User: A phenylalanine sits on a helix in the binding site of ribonuclease P protein component 2, from Candidatus Woesearchaeota. I want to understand how a 75-residue minibinder fits around it.

The target: MTHIKPLRPSLRERKRYVVFEVISRSGVRDVKAICKAIRAAFLEFAGRIGRAAASLHVMDKEFNEEKQRGIIRINHCFVDHLRASTTFIRKIGRTKVILKSVGVSGILKKARKRYFT

The starting binder, our first parent sequence: MSLLEKALEKIENSPTPESAIIAAFIGIQELIVENGPEGVEEEIREILERVIKKYPEIEKLVRELHEMLMEALKQ

Predicted starting complex, target first:
């Protein structure tokens, strides 16, 4: 009989930390608007392709205004859905933007160290 | 290999209609990041037509997504 170990709940709900950059002419300061745009695009895209999307958390307190970078915590199986969905974000407020996926990490501390320093 | 060629290859290697759509829009995002949003309309069309060619059953969905993106780019 092979070794059998029950899956821990944390393994079935593994999270990833997606680091994004807001590319714009003047920079965007309205973090709440950024969060709203990301959530709206993700829910619209995932809904159109028939996925019930949950567990997306834009970590607004991690947003770095100078680097124009932030972190999204999301279930590992929706990382690519999220990356695809940001293609539809063209403006935040009046500011034309491009959201670039900078990197992905399984550990928040590593995401901070690698992409914010 | 160009960003366009990379996107097309990923679509051809996609095992499901969903994975092809995802690969397509990730590739389109990369083109926009590299070249800006203007002047990439032909590449977007080529990418999305390739998804339809491989997975004809999702043509209506892909054309709706294409229209959504073109509307967003007009802004």
């Amino acid at each position: 009989m092979t070794h059998i170990k029950p899956l821990r709940p944390s393994l079935r709900e593994r999270k990833r930390y997606v680091v994004f950059e807001v590319i714009s002419r003047s920079g965007v300061r309205d973090v709440k608007a950024i969060c709203k745009a990301i959530r709206a695009a993700f829910l619209e895209f995932a809904g159109r392709i028939g996925r019930a999307a949950a567990s997306l958390h834009v970590m607004d307190k991690e947003f770095n205004e100078e680097k124009q970078r932030g972190i999204i915590r999301i279930n590992h199986c929706f990382v690519d859905h999220l990356r695809a969905s940001t293609t539809f974000i063209r403006k935040i407020g009046r500011t034309k933007v491009i959201l670039k996926s900078v990197g992905v990490s399984g550990i928040l501390k590593k995401a901070r160290k690698r992409y914010f320093t | 290999m160009s960003l366009l060629e990379k996107a097309l290859e990923k679509i051809e290697n996609s095992p499901t209609p969903e994975s092809a759509i995802i690969a397509a829009f990730i590739g389109i995002q990369e083109l926009i990041v590299e070249n800006g949003p203007e002047g990439v309309e032909e590449e977007i069309r080529e990418i999305l037509e390739r998804v339809i060619k491989k997975y004809p059953e999702i043509e209506k969905l892909v054309r709706e997504l294409h229209e959504m993106l073109m509307e967003a780019l007009k802004q």

Reply: That residue is the target's Phe88, and the binder faces the site with helices 2 and 4. All structures and binding effects here are predictions, not measurements.

User: Binder Ile26 rests against target Asp80, Arg83 and Ala84, and Leu73 against target Arg90. Do I26R and L73M together strengthen binding?

Reply: No, predicted binding weakens greatly, and no reliable pose emerges. Arginine may be repelled by Arg83, but either mutation could be responsible.

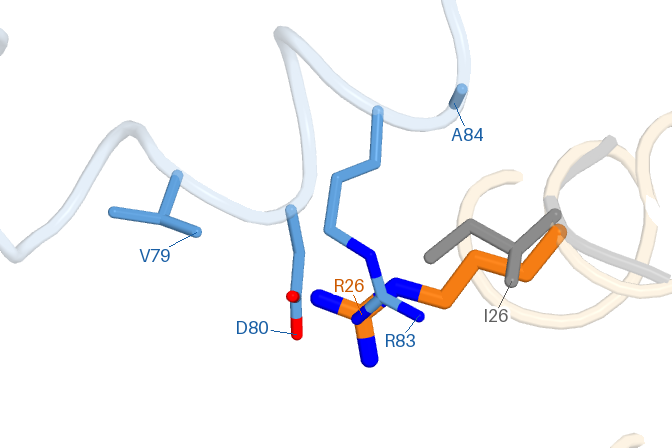
I26R overlaid on the parent pose near target Asp80, Arg83 and Ala84, with the old side chain gray, the new one orange and target residues blue. Only one of the repeated predictions is pictured each time, with dashes for its possible hydrogen bonds; the text follows the consensus of the predictions, so the two can differ.

User: Binder Ile22 contacts target Phe45, Asp80 and His81. Phe25 contacts target Ala84, Thr87 and Phe88, with a backbone hydrogen bond to Thr87. Evaluate I22N with F25A.

Reply: Predicted affinity drops sharply, leaving the binder's placement uncertain. Both mutations remove hydrophobic bulk, and their effects cannot be separated.

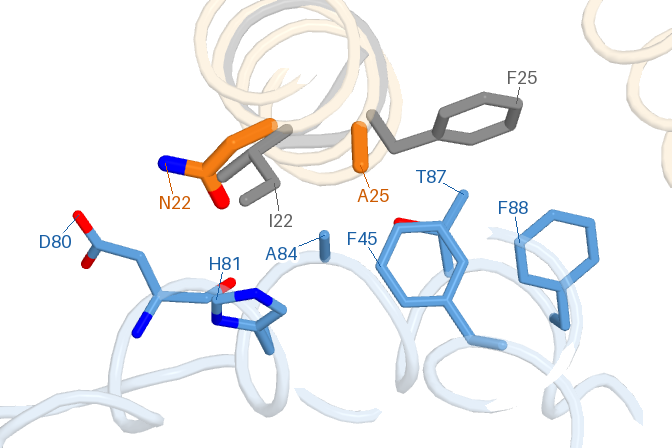
I22N and F25A overlaid on the parent pose near target Phe45, His81 and Phe88.

User: Binder Met68 lies against target Glu44, Arg48 and Phe88, while Gln75 grazes target Lys91 and Lys96. I wonder whether M68E with Q75E makes a weaker binder.

Reply: Yes, much weaker in the model, with no dependable pose to explain it. Both mutations add negative charge.

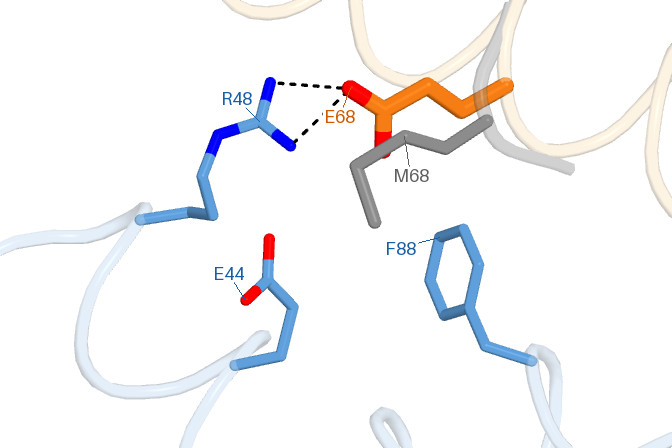
M68E beside target Glu44, Arg48 and Phe88.

User: Would M68E alone, replacing that same methionine, compromise the hold?

Reply: Yes, severely, by prediction. Glu68 forms a salt bridge with target Arg48, but both it and binder Leu69 lose contact with Phe88. Despite gains elsewhere, a negative charge probably sits poorly beside that ring and target Glu44.

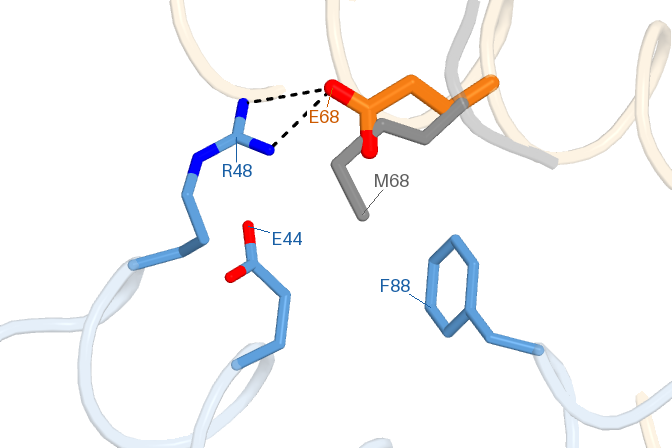
M68E alone among target Glu44, Arg48 and Phe88.

User: State how F25N, replacing the ring against target Ala84, Thr87 and Phe88, alters the interaction.

Reply: The computed interaction is greatly diminished, with no convincing pose. A small amide presumably cannot cover this largely nonpolar patch.

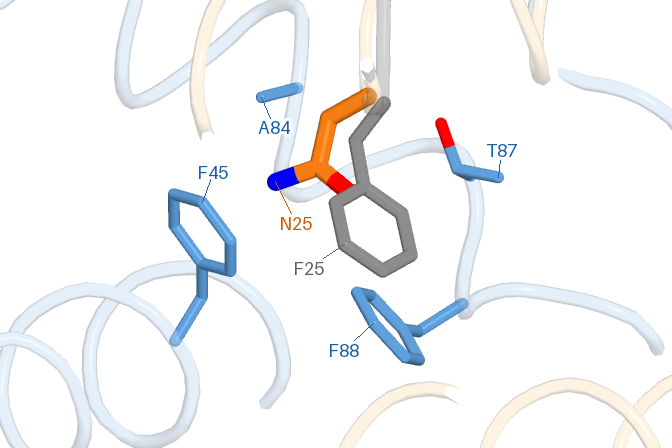
F25N overlaid on the parent pose near target Ala84, Thr87 and Phe88.

User: Binder Ala72 only brushes target Phe88 and Arg90. What's A72W likely to do alongside F25S, which replaces that same ring?

Reply: Likely diminish binding drastically. The variant has no trustworthy pose. Losing Phe25 could be enough, so tryptophan's own effect stays unknown.

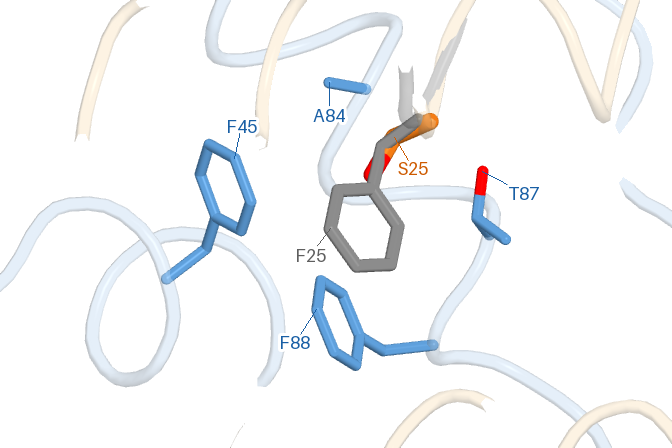
F25S beside target Phe45, Ala84, Thr87 and Phe88.

User: Does F25H, putting a different ring against target Ala84, Thr87 and Phe88, bring stronger binding?

Reply: No, modelled binding is far weaker, and the pose is unresolved. Histidine is aromatic but smaller and more polar, which suggests that a ring alone is insufficient.

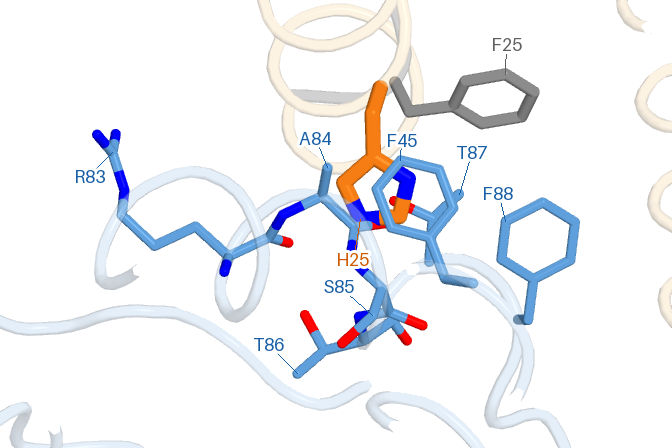
F25H overlaid on the parent pose near target Ala84, Thr87 and Phe88.

User: Binder Glu18 touches target Ile49, forms a salt bridge with Arg51 and hydrogen-bonds to His81. Evaluate E18L.

Reply: There is no discernible effect on predicted affinity. Leu18 only skims His81, and other binder contacts with target Arg48 and Ile49 slip. The polar bonds apparently add little, perhaps because water competes for them.

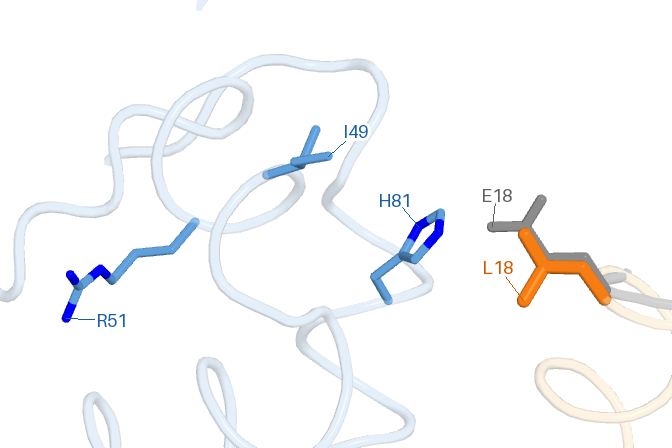
E18L beside target Ile49, Arg51 and His81.

User: Might E18P with A72L make a weaker binder, replacing that glutamate and the alanine near target Phe88 and Arg90?

Reply: Yes, it is predicted to be weaker. Pro18 makes no lasting target contact, though Leu72 settles against Phe88 and Arg90, and binder Glu30 pairs with target Arg83. Proline may disturb helix 2, but this variant does not isolate it.

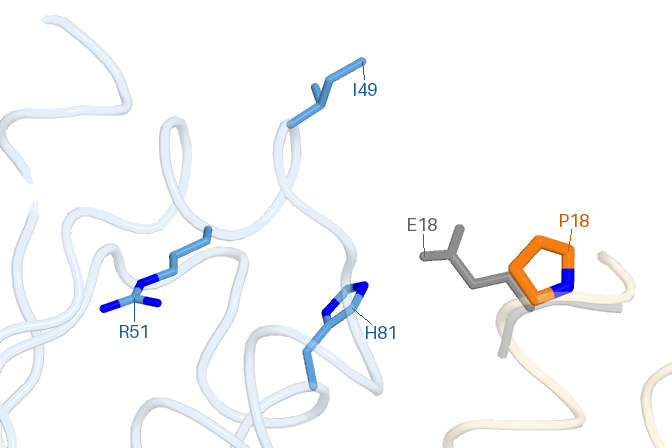
E18P near target Ile49, Arg51 and His81.

User: Would F25Q, at the position facing target Ala84, Thr87 and Phe88, loosen the hold?

Reply: Yes, the model expects a far looser hold and cannot place the binder reliably. Glutamine is longer than asparagine but likewise lacks a broad hydrophobic face.

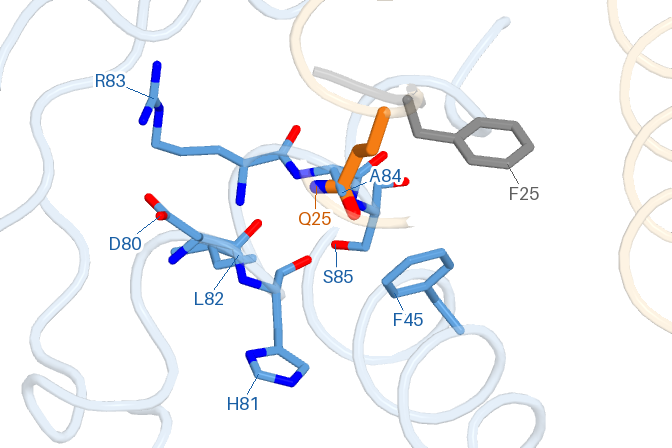
F25Q overlaid on the parent pose near target Phe45, His81 and Ala84.

User: State how M68Q with A72L alters the interaction, given Met68's contacts with target Glu44, Arg48 and Phe88, and Ala72's light touch on Phe88 and Arg90.

Reply: The predicted interaction is enhanced, and this variant becomes the parent sequence. Gln68 hydrogen-bonds to Arg48 while staying against Phe88, and Leu72 covers Phe88 and Arg90. Binder Ile22 also reaches target Ile49, and Gln75 makes a backbone hydrogen bond with target Lys96. A neutral amide plausibly avoids glutamate's charge penalty while leucine fills spare room, but neither earns the credit alone.

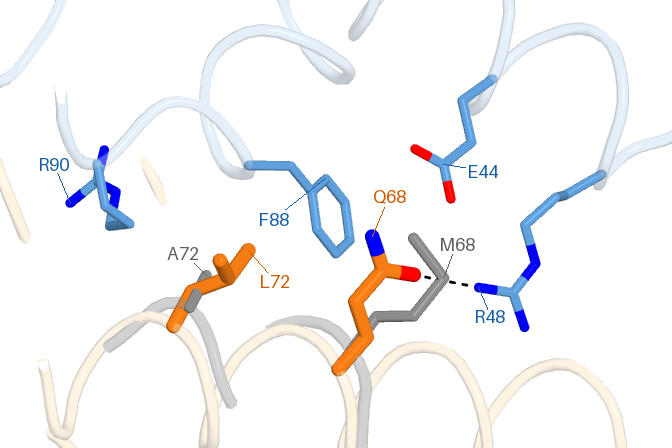
M68Q and A72L beside target Glu44, Arg48, Phe88 and Arg90.

User: Binder Ile32 sits against target Arg90 and Ile98. What's I32L likely to do?

Reply: Likely diminish binding. Leu32 makes only glancing contact with those residues and Thr87, and binder Gln29 loses touch with Thr87 and Arg90. The two side chains are isomers, so branching shape probably matters.

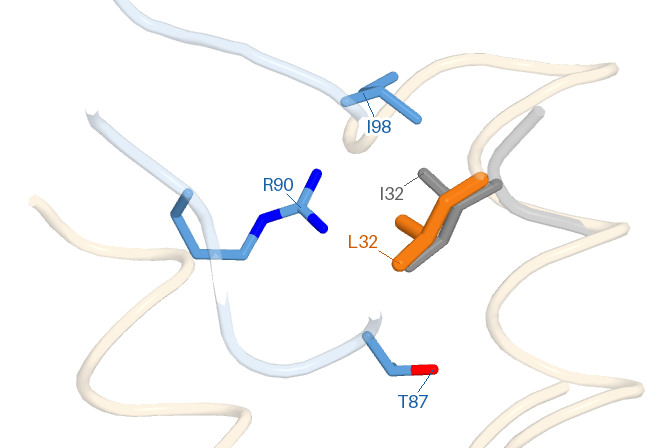
I32L beside target Thr87, Arg90 and Ile98.

User: The parent's Leu72 lies on target Phe88 and Arg90. Does L72D bring stronger binding?

Reply: No, predicted binding weakens. Asp72 touches Arg90 without a salt bridge and leaves Phe88, while binder Ile32 loses Arg90. Nonpolar cover for the ring seems more useful than a charge near the arginine.

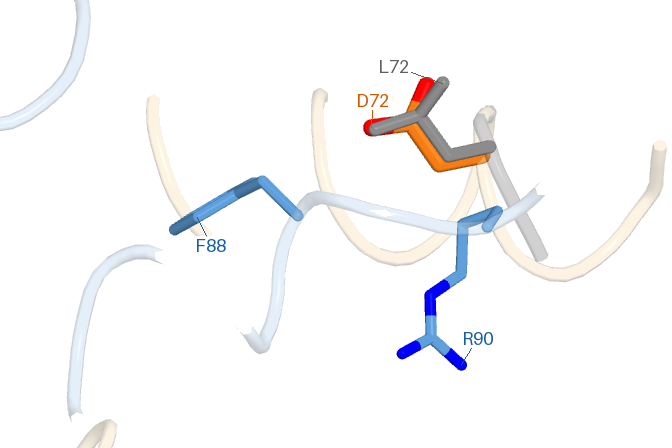
L72D beside target Phe88 and Arg90.

User: Binder Gln29 contacts target Thr87 and hydrogen-bonds to Arg90 and the Leu99 backbone. Evaluate Q29N.

Reply: Computed affinity increases, so the mutation joins the parent sequence. Asn29 keeps the Leu99 bond but gives up the one to Arg90. A shorter amide may lose less flexibility on binding, though the contacts alone don't explain the gain.

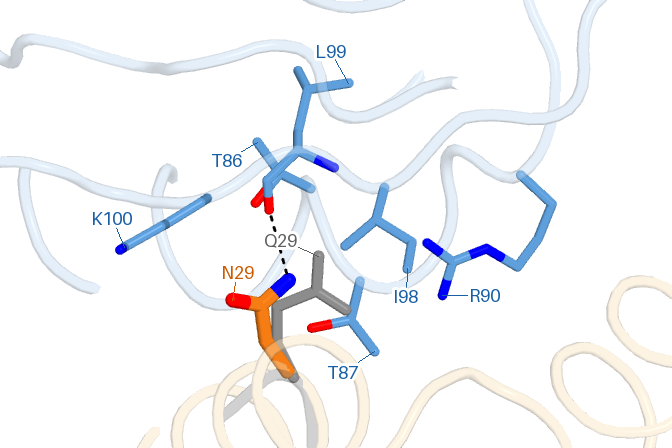
Q29N near target Thr87, Arg90 and Leu99.

User: Binder Glu64 forms a salt bridge with target Arg48. Could E64H make a weaker binder?

Reply: Yes, weaker by prediction. His64 leans on Arg48 and hydrogen-bonds to it, but the salt bridge goes, as does binder Gln68's bond to Arg48. The negative charge probably helps hold that arginine in position.

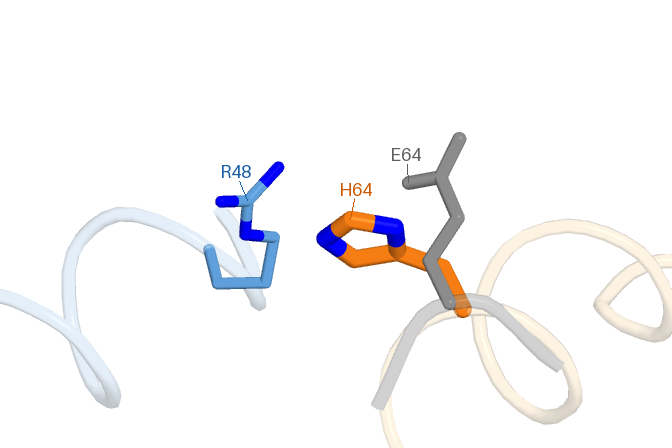
E64H beside target Arg48.

User: The parent's Ile22 touches target Phe45, Ile49, Asp80 and His81. Would I22V compromise the hold?

Reply: Unlikely; the modelled hold tightens, and this becomes the parent sequence. Val22 keeps all those partners except Ile49. Binder Phe25 also stops packing against Thr87, and Ile32 against Arg90. The smaller side chain may ease crowding, but the contacts give no clear reason.

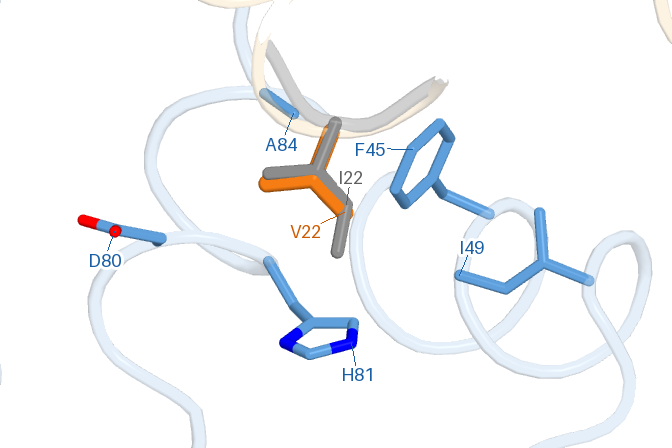
I22V among target Phe45, Ile49, Asp80 and His81.

User: Which design comes out best overall?

Reply: The one carrying I22V, Q29N, M68Q and A72L. It has a confidently modelled interface and is predicted to bind far better than the start.

Its sequence: MSLLEKALEKIENSPTPESAIVAAFIGINELIVENGPEGVEEEIREILERVIKKYPEIEKLVRELHEQLMELLKQ

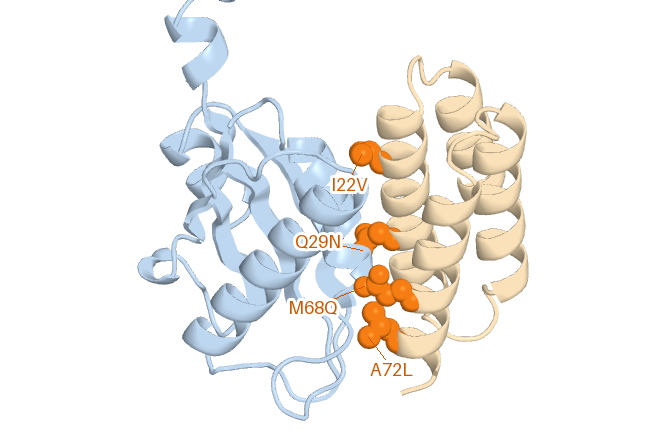
The final complex, with the target pale blue, the binder pale orange and the side chains that differ from the start as orange spheres.

User: What does this target want from a binder?

Reply: The predictions favor hydrophobic cover around target Phe88, supplied by binder Phe25, Leu65, Leu69 and Leu72. Phe25 looks central, since every variant replacing it fares far worse. Along helix 2, they favor valine at 22 against target Phe45, isoleucine at 32 against Ile98, and keeping Ile26 against Ala84.

The favored polar groups are Asn29 for the target's Leu99 backbone, Glu64 for Arg48, and neutral Gln68, which bonds to both Glu44 and Arg48 in the final model. Position 18 tolerates leucine, although the variant with proline there fares worse.

The predictions argue against small or polar residues at 25, leucine at 32, histidine at 64, and acidic residues at 68 or 72, even with target arginines close by.